Antibody Fv variants against a bacterial PBS lyase

The target is a bacterial PBS lyase: MRYQQSAPMSRSEAETSLQSGDVESICETMVSLAFHDPDLEWVQEQCLMLSSHSDPRVRSVAATCLGHLARIHGNLDLTRVLPCLKALLLDSLTAGYAETALSDIRIFVHPLD

The starting Fv, numbered sequentially along each chain, is: VH: EVQLVQSGAEVKKPGSSVKVSCKASGGTSSVVIDSWVRQAPGQGLEWMGGILSYNGKTNYAQKFQGRVTITADESTSTAYMELSSLRSEDTAVYYCARIEVPLDSLSITPTSWGQGTLVTVSS VL: NFMLTQPHSVSESPGKTVTISCTRSSGSIGDSFVYWYQQRPGSAPTTVIYRNNERPSGVPDRFSGSIDSSSNSASLTISGLKTEDEADYYCQSSEGLGLPGVFGGGTKLTVL

This is the structural model for those sequences.
């Protein structure tokens, strides 16, 4: 089993990285926030915003991180999150990541049938 | 399982507009893409544009940009395509097509097709 | 913007196998889902393959789809050809976020 990253990131560092335009930095920051930042609502909002990013790697990490939030917190705003992830199923570049995230939500959040 | 039923055939004069409807039934609450495709006599399928239901984002083929408007009314499960400034070259069968992502599923549906609407543009 | 190129026509005998190609002019064929449609004369198209290689319920398993990244193409393969398979076949590729995209020019399949 692989463990989470060992180093959390400050909100200020995270905000700087998310605005940097560097795809690798954005993706690393989102993973760090998903695992380490306790503010579910704020981190979820960042994932939702990034799910429509022009670069599919960013969209895929946003989907993956929503799955991480489901595992860690056992709760999400499903009214906003489910349509977002389901739209990513329509795109071959993001569909696999969206499928994994939706499966995590079903296991850990127990969405309404 | 979703069925798409389109509005009836139309005869139009050059310079006018046409609005074709496409009503969906038998589907579930879902994220959908509704696309519009036309086929002139003896020709292949030509994509005109589409709309994504959950955010209303549209995309149009460059050939039709400025002449086509695609909308959806989720309350009636109906999509619309309006084509303006009609010319004789716009004579074609117009199809709607739908892909769905049901809210109770982890997979997308195959494309469903409407029966087609013949639009004839003549003086 | 890209184009999808299909052969104009193909023909083969009943019981044999045919493959219809769909080659993408720019960008990667793997950047979108590929769909295959069958259209018989006078009828609306129907879907025979979606998401590259999946069959809708009711489509015989002798229809299959594939992607070849090295040739930047998709293929529809029909084995055990039957006379009812005679139709026009179109590929379609969509862009990101699932928005619809370009059709190939179509292939007329003749079963002799």
């Amino acid at each position: 089993m692989r463990y989470q990253q060992s180093a959390p990131m400050s909100r200020s560092e995270a905000e700087t990285s998310l605005q940097s335009g560097d795809v690798e930095s954005i993706c690393e920051t989102m993973v760090s926030l998903a695992f380490h930042d306790p503010d579910l609502e704020w981190v979820q909002e960042q994932c939702l915003m990034l799910s429509s990013h022009s670069d599919p790697r960013v969209r895929s990490v946003a989907a993956t991180c929503l799955g991480h939030l489901a595992r860690i917190h056992g709760n999400l705003d499903l009214t906003r999150v489910l349509p977002c992830l389901k739209a990513l199923l329509l795109d071959s570049l993001t569909a696999g990541y969206a499928e994994t995230a939706l499966s995590d939500i079903r296991i850990f959040v127990h969405p309404l049938d | 399982e979703v069925q798409l039923v389109q509005s009836g055939a139309e005869v139009k004069k050059p310079g006018s507009s046409v609005k074709v409807s496409c009503k969906a039934s038998g589907g579930t609450s879902s994220v959908v893409i509704d696309s519009w495709v036309r086929q002139a006599p003896g020709q292949g399928l030509e994509w005109m544009g589409g709309i994504l239901s959950y955010n209303g984002k549209t995309n149009y083929a460059q050939k039709f940009q400025g002449r086509v408007t695609i909308t959806a009314d989720e309350s009636t499960s109906t999509a619309y395509m309006e084509l303006s400034s009609l010319r004789s070259e716009d004579t074609a069968v117009y199809y709607c097509a739908r892909i769905e992502v049901p809210l109770d599923s982890l997979s997308i549906t195959p494309t469903s097709w409407g029966q087609g609407t013949l639009v004839t543009v003549s003086s | 913007n890209f184009m999808l190129t299909q052969p104009h026509s193909v023909s083969e005998s009943p019981g044999k196998t045919v493959t219809i190609s769909c080659t993408r002019s720019s960008g990667s064929i793997g950047d979108s889902f590929v769909y295959w449609y069958q259209q018989r004369p006078g009828s609306a198209p129907t879907t025979v393959i979606y998401r590259n290689n999946e069959r809708p319920s009711g489509v015989p398993d002798r229809f299959s789809g594939s992607i070849d990244s090295s040739s930047n193409s998709a293929s529809l393969t029909i084995s055990g050809l039957k006379t009812e398979d005679e139709a026009d076949y179109y590929c379609q590729s969509s862009e990101g976020l699932g928005l619809p995209g370009v059709f190939g020019g179509g292939t007329k399949l003749t079963v002799l």

All structures and effects on binding described here are computed, and none has been tested by experiment.

Trial 1 changes light-chain L to G at position 97, and the modelling suggests better binding than the start. This CDR-L3 leucine only grazes target R59, A87 and L88, and glycine grazes target R59 and D91. Light-chain G30 loses its backbone hydrogen bond to target S92. The contacts do not explain the gain, though glycine may let the loop settle more comfortably. This variant becomes the running best.

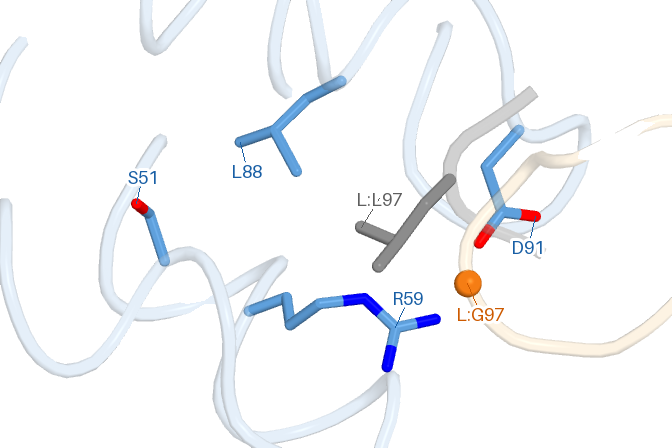
Light-chain L to G at position 97, with the old side chain gray, the new residue orange, and target S51, R59, L88 and D91 blue. Dashes in these pictures mark polar contacts in a single prediction; the text counts only contacts that most of the models share.

Trial 2 makes two light-chain changes, D to W at position 31 and G to K at position 97. Should the binder carry both, its affinity is expected to fall sharply. Light-chain D31 had rested against target L93 and hydrogen-bonded through its backbone to target S92. The variant cannot be placed reliably on the target, so crowding by the larger side chains is only a guess. Neither change is kept.

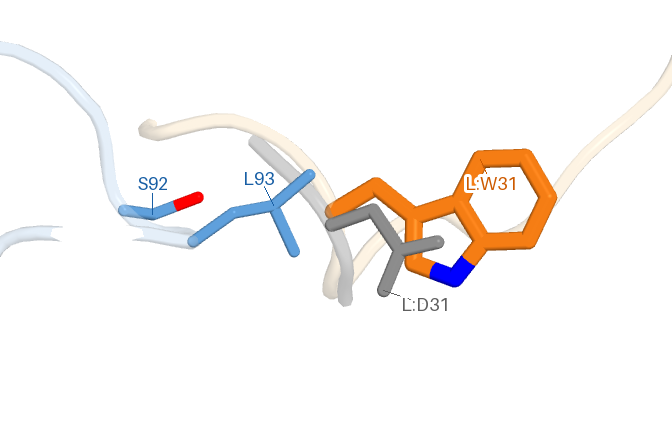
Light-chain D to W at position 31, with target S92 and L93.

Trial 3 pairs heavy-chain I to Y at position 99 with light-chain F to S at position 33. The predicted direction for binding is downward. The tyrosine loses the isoleucine's faint contact with target L90, and the serine hardly reaches target L90, D91 and S92, which the phenylalanine covered. Light-chain D31 and S32 also lose their hydrogen bonds to target S92, so the ring may help position CDR-L1. The running best stands.

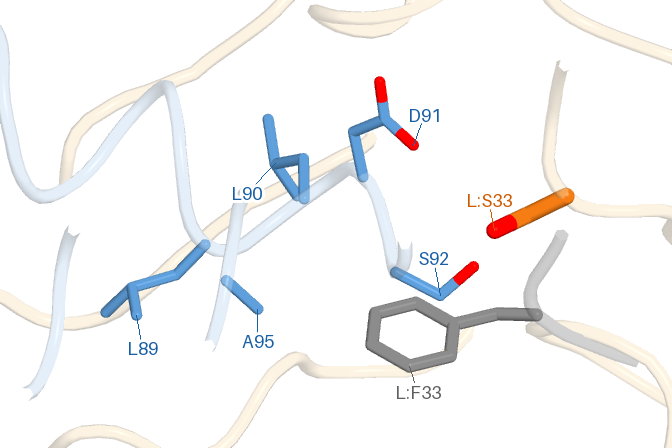
Light-chain F to S at position 33, with target L89, L90, D91, S92 and A95.

Trial 4 changes heavy-chain V to T at position 32 and L to T at position 106. Against the running best, the computed binding outcome is a gain. Position 32 has no lasting target contact with either residue. In CDR-H3, T106 gives up packing against target L102 and skims target K86 and R106, while heavy-chain L103 trades its hydrogen bond to target K86 for contact with target P83. These shifts offer no clear explanation. Both threonines are carried forward.

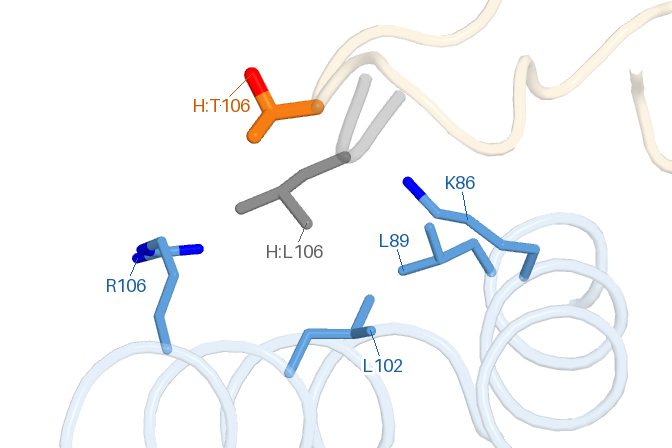
Heavy-chain L to T at position 106, with target K86, L89, L102 and R106.

Trial 5 changes heavy-chain V to Y at position 31 and Y to I at position 54. Carrying these, the modelled complex appears far less stable than the running best. Both positions lie against a target helix, where position 31 loses contact with target A87 and position 54 with target C84. Exchanging small and large side chains plausibly spoils the fit, though either change could be responsible. Both are dropped.

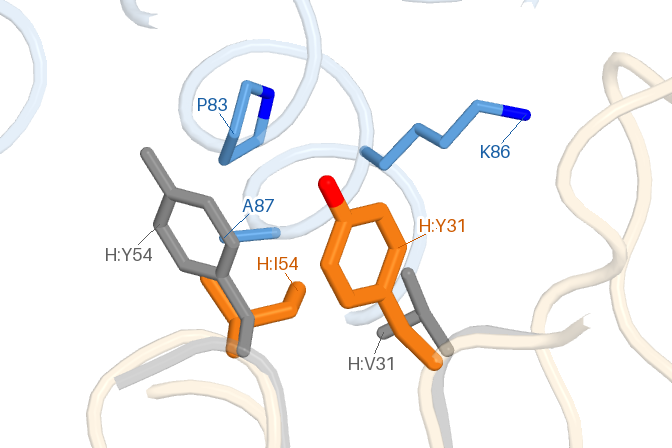
Heavy-chain V to Y at position 31 and Y to I at position 54, with target P83, K86 and A87 and the old binder laid onto the new pose.

Trial 6 changes heavy-chain I to L at position 99. Compared with the running best, the binder shows about the same predicted affinity. Leucine sits more closely against target L90, but heavy-chain I108 loses contact with target L89. One hydrophobic contact may simply offset the other, and isoleucine stays.

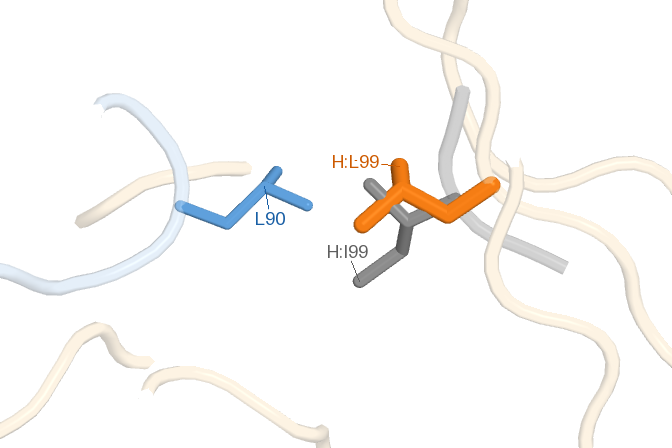
Heavy-chain I to L at position 99, with target L90.

Trial 7 combines heavy-chain S to V at position 105 with light-chain R to Y at position 51. The calculation suggests much poorer binding. Valine retains the backbone hydrogen bond to target K86. In CDR-L2, however, the arginine's salt bridge with target E99 gives way to a hydrogen bond from tyrosine to the backbone of target L89. Losing the charge pair is the likelier cost, and neither change is kept.

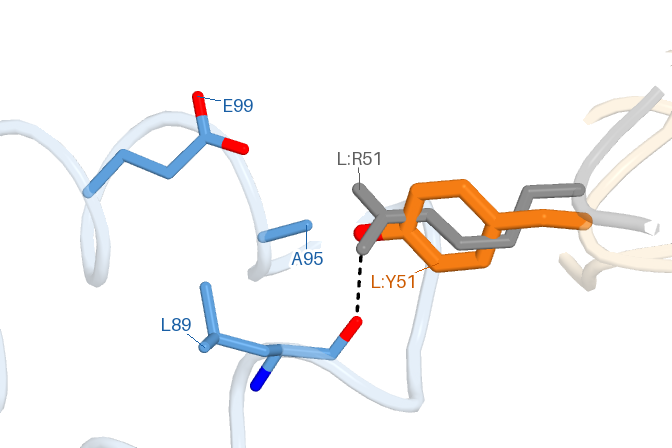
Light-chain R to Y at position 51, with target L89, A95 and E99.

Trial 8 brings heavy-chain Y to I at position 54 and light-chain S to H at position 32. With both in place, affinity is predicted to fall. Histidine preserves the backbone hydrogen bond to target S92, while isoleucine holds target P83 and C84 but loses A87. As in trial 5, it seems too small to span everything the tyrosine covers. The running best is unchanged.

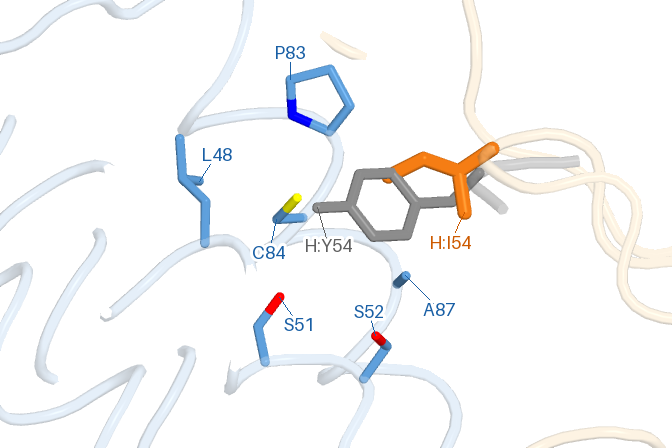
Heavy-chain Y to I at position 54, with target residues including P83, C84 and A87.

Trial 9 changes heavy-chain Y to F at position 54 and V to I at position 101. Predicted binding moves steeply downward. Phenylalanine loses contact with target A87, while isoleucine adds target L89 to the valine's contacts with target K86 and L90. Such small differences hardly account for the drop. The missing hydroxyl may matter, or the extra carbon may crowd a tight site. Both changes are set aside.

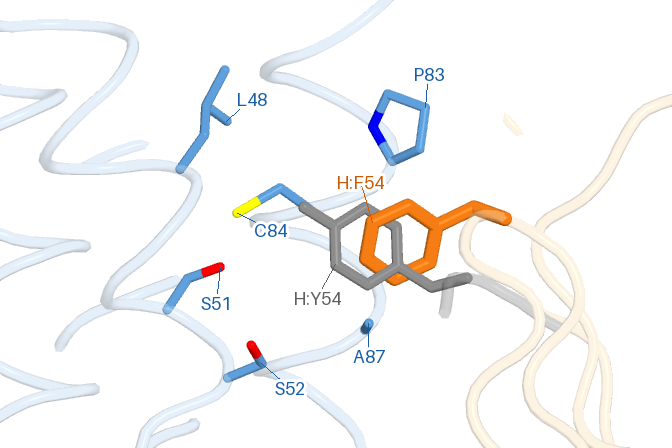
Heavy-chain Y to F at position 54, with target L48, S51, S52, P83, C84 and A87.

Trial 10 changes heavy-chain L to Y at position 103 and I to V at position 108. The modelled result is a gain in binding over the running best. Position 103 exchanges packing against target P83 and K86 for a backbone hydrogen bond to that lysine, and the smaller valine still meets target L89 and L90. Heavy-chain V101 now reaches target L89, and heavy-chain T106 reaches target L102, suggesting that CDR-H3 seats more closely. Both changes are kept.

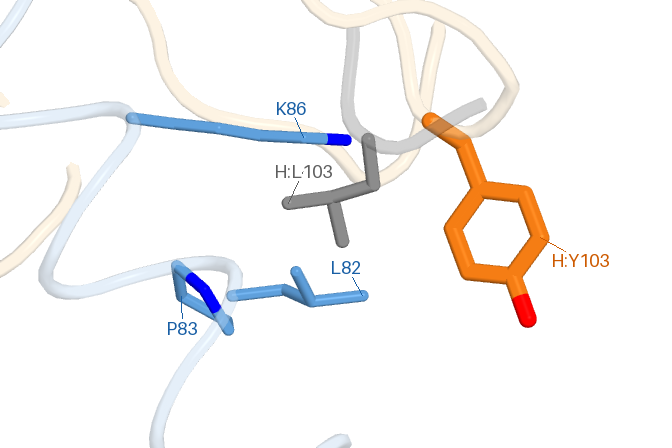
Heavy-chain L to Y at position 103, with target L82, P83 and K86.

Trial 11 makes the changes heavy-chain Y to L at position 103 and light-chain S to T at position 94. With them, the computed complex appears more stable than the running best. Leucine keeps the backbone hydrogen bond to target K86. Threonine forms a hydrogen bond to target S92, which serine only brushed, and heavy-chain L52 gains contact with target A87. The new bond is a plausible source of the gain, perhaps because branching steadies the hydroxyl. Both changes go forward.

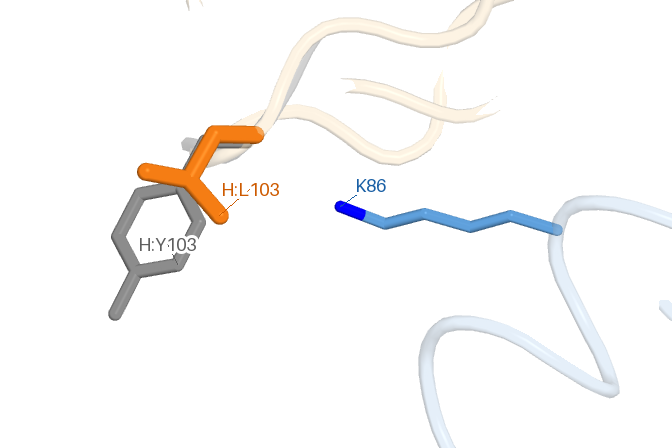
Heavy-chain Y to L at position 103, with target K86.

Trial 12 changes heavy-chain I to Y at position 33 and L to Y at position 103. Relative to the running best, the binder shows a gain in predicted affinity. Position 103 again keeps its backbone bond to target K86. Heavy-chain Y33 touches target L90 less than isoleucine did, but heavy-chain I99 and light-chain L99 close in on that leucine, and the backbone of light-chain G98 bonds to target S92. The benefit may therefore be indirect. Both tyrosines are retained.

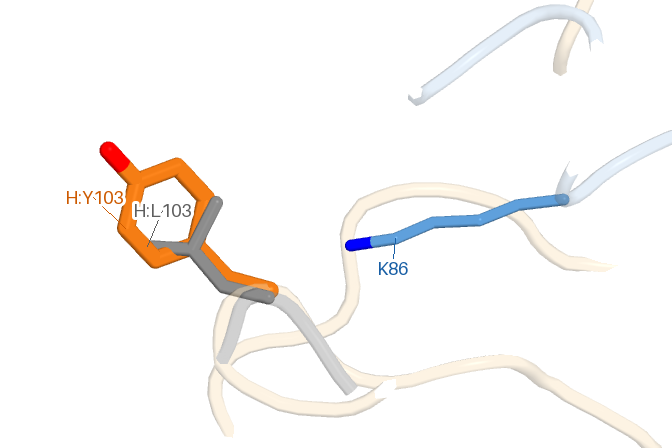
Heavy-chain L to Y at position 103, with target K86.

Trial 13 changes heavy-chain V to Y at position 31 and E to I at position 100. The modelling points to far poorer binding. Position 31 again loses target A87, while position 100 only skims target L90 with either residue. Heavy-chain K57 also comes near target R59, bringing two positive charges together. Tyrosine at position 31 now features in two large losses, which suggests it is too bulky, although neither trial isolates it. The pair is dropped.

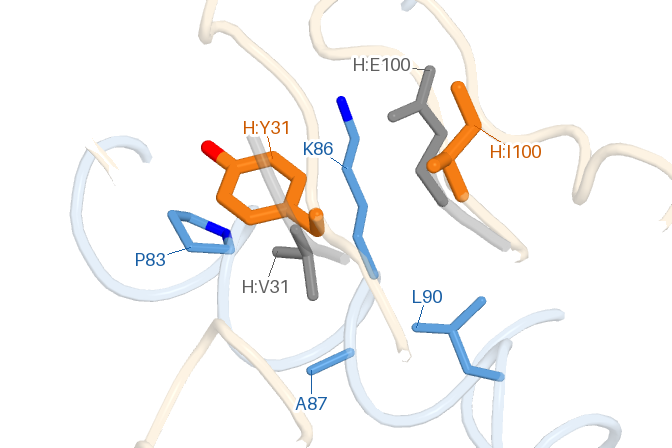
Heavy-chain V to Y at position 31 and E to I at position 100, with target P83, K86, A87 and L90.

Trial 14 pairs heavy-chain Y to W at position 33 with light-chain R to Y at position 51. Should the binder take both, its affinity is expected to decline. Tryptophan, like the tyrosine before it, only grazes target L90. Position 51 again exchanges its salt bridge with target E99 for a bond to the backbone of target L89, strengthening the inference that the positive charge matters. The running best stands.

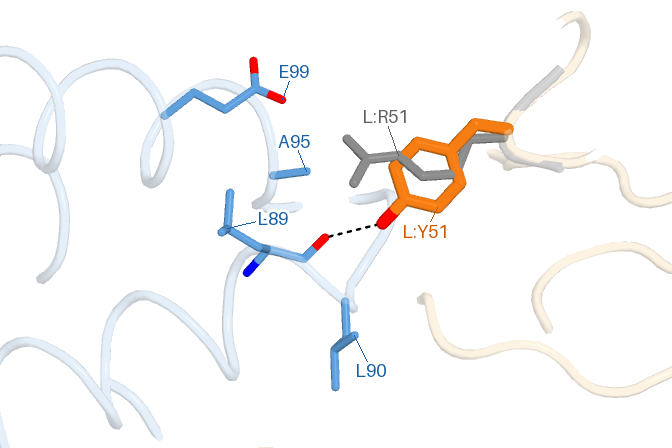
Light-chain R to Y at position 51, with target L89, L90, A95 and E99.

Trial 15 combines heavy-chain S to R at position 105 with light-chain L to F at position 99. Predicted binding stays roughly level. Arginine maintains the backbone hydrogen bond to target K86, and phenylalanine covers target L90 and D91 as leucine did. Heavy-chain N55 loses a hydrogen bond to target S52, apparently at little net cost. Neither change is adopted.

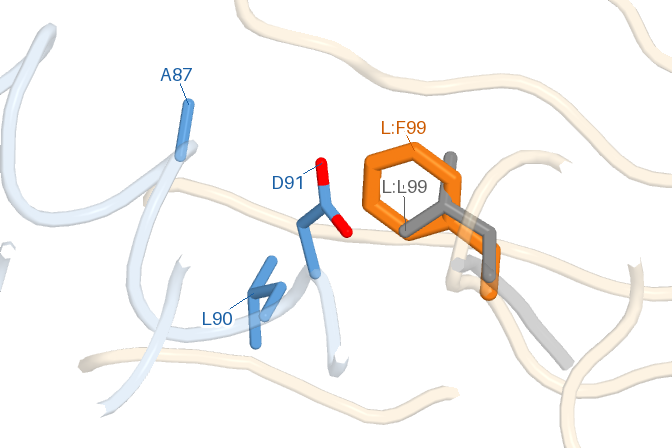
Light-chain L to F at position 99, with target A87, L90 and D91.

Trial 16 changes heavy-chain Y to E at position 103. Against the running best, the computed binding outcome is a wash. Glutamate keeps the backbone hydrogen bond to target K86 but forms no salt bridge with it, suggesting that the side chain matters little here. Tyrosine stays.

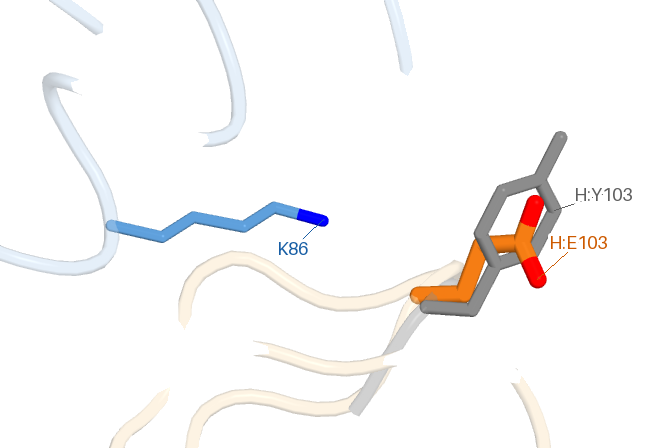
Heavy-chain Y to E at position 103, with target K86.

The best design overall comes from trial 12 and is predicted to bind far better than the start, with a confidently modelled interface. It differs by heavy-chain T32, Y33, Y103, T106 and V108 and light-chain T94 and G97: VH: EVQLVQSGAEVKKPGSSVKVSCKASGGTSSVTYDSWVRQAPGQGLEWMGGILSYNGKTNYAQKFQGRVTITADESTSTAYMELSSLRSEDTAVYYCARIEVPYDSTSVTPTSWGQGTLVTVSS VL: NFMLTQPHSVSESPGKTVTISCTRSSGSIGDSFVYWYQQRPGSAPTTVIYRNNERPSGVPDRFSGSIDSSSNSASLTISGLKTEDEADYYCQSTEGGGLPGVFGGGTKLTVL

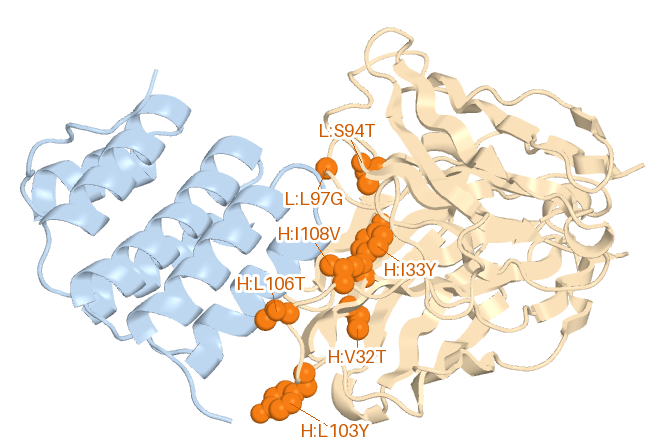
The final complex, with the target pale blue, the binder pale orange and side chains that differ from the start as orange spheres.

The predictions favor a binder that surrounds target L89 and L90 with moderately sized hydrophobic side chains, here heavy-chain I99, V101 and V108 and light-chain L99. Along the same helix, near target P83 and A87, they favor a compact heavy-chain V31 and a tyrosine at heavy-chain position 54. Target K86 is held by the backbone of heavy-chain positions 102, 103 and 105, so loop shape probably counts for more than side-chain identity, especially at 103. On the light chain, the preferred arrangement has D31, T94 and G98 hydrogen-bonding to target S92, the F33 ring lying against that serine, glycine at 97, and a positive R51 paired with target E99.

The modelled losses argue against bulk at position 31 of either chain, replacing heavy-chain Y54, shrinking light-chain F33 and removing the charge of light-chain R51. Each of these cautions rests on paired changes, so the share belonging to any one residue remains an inference.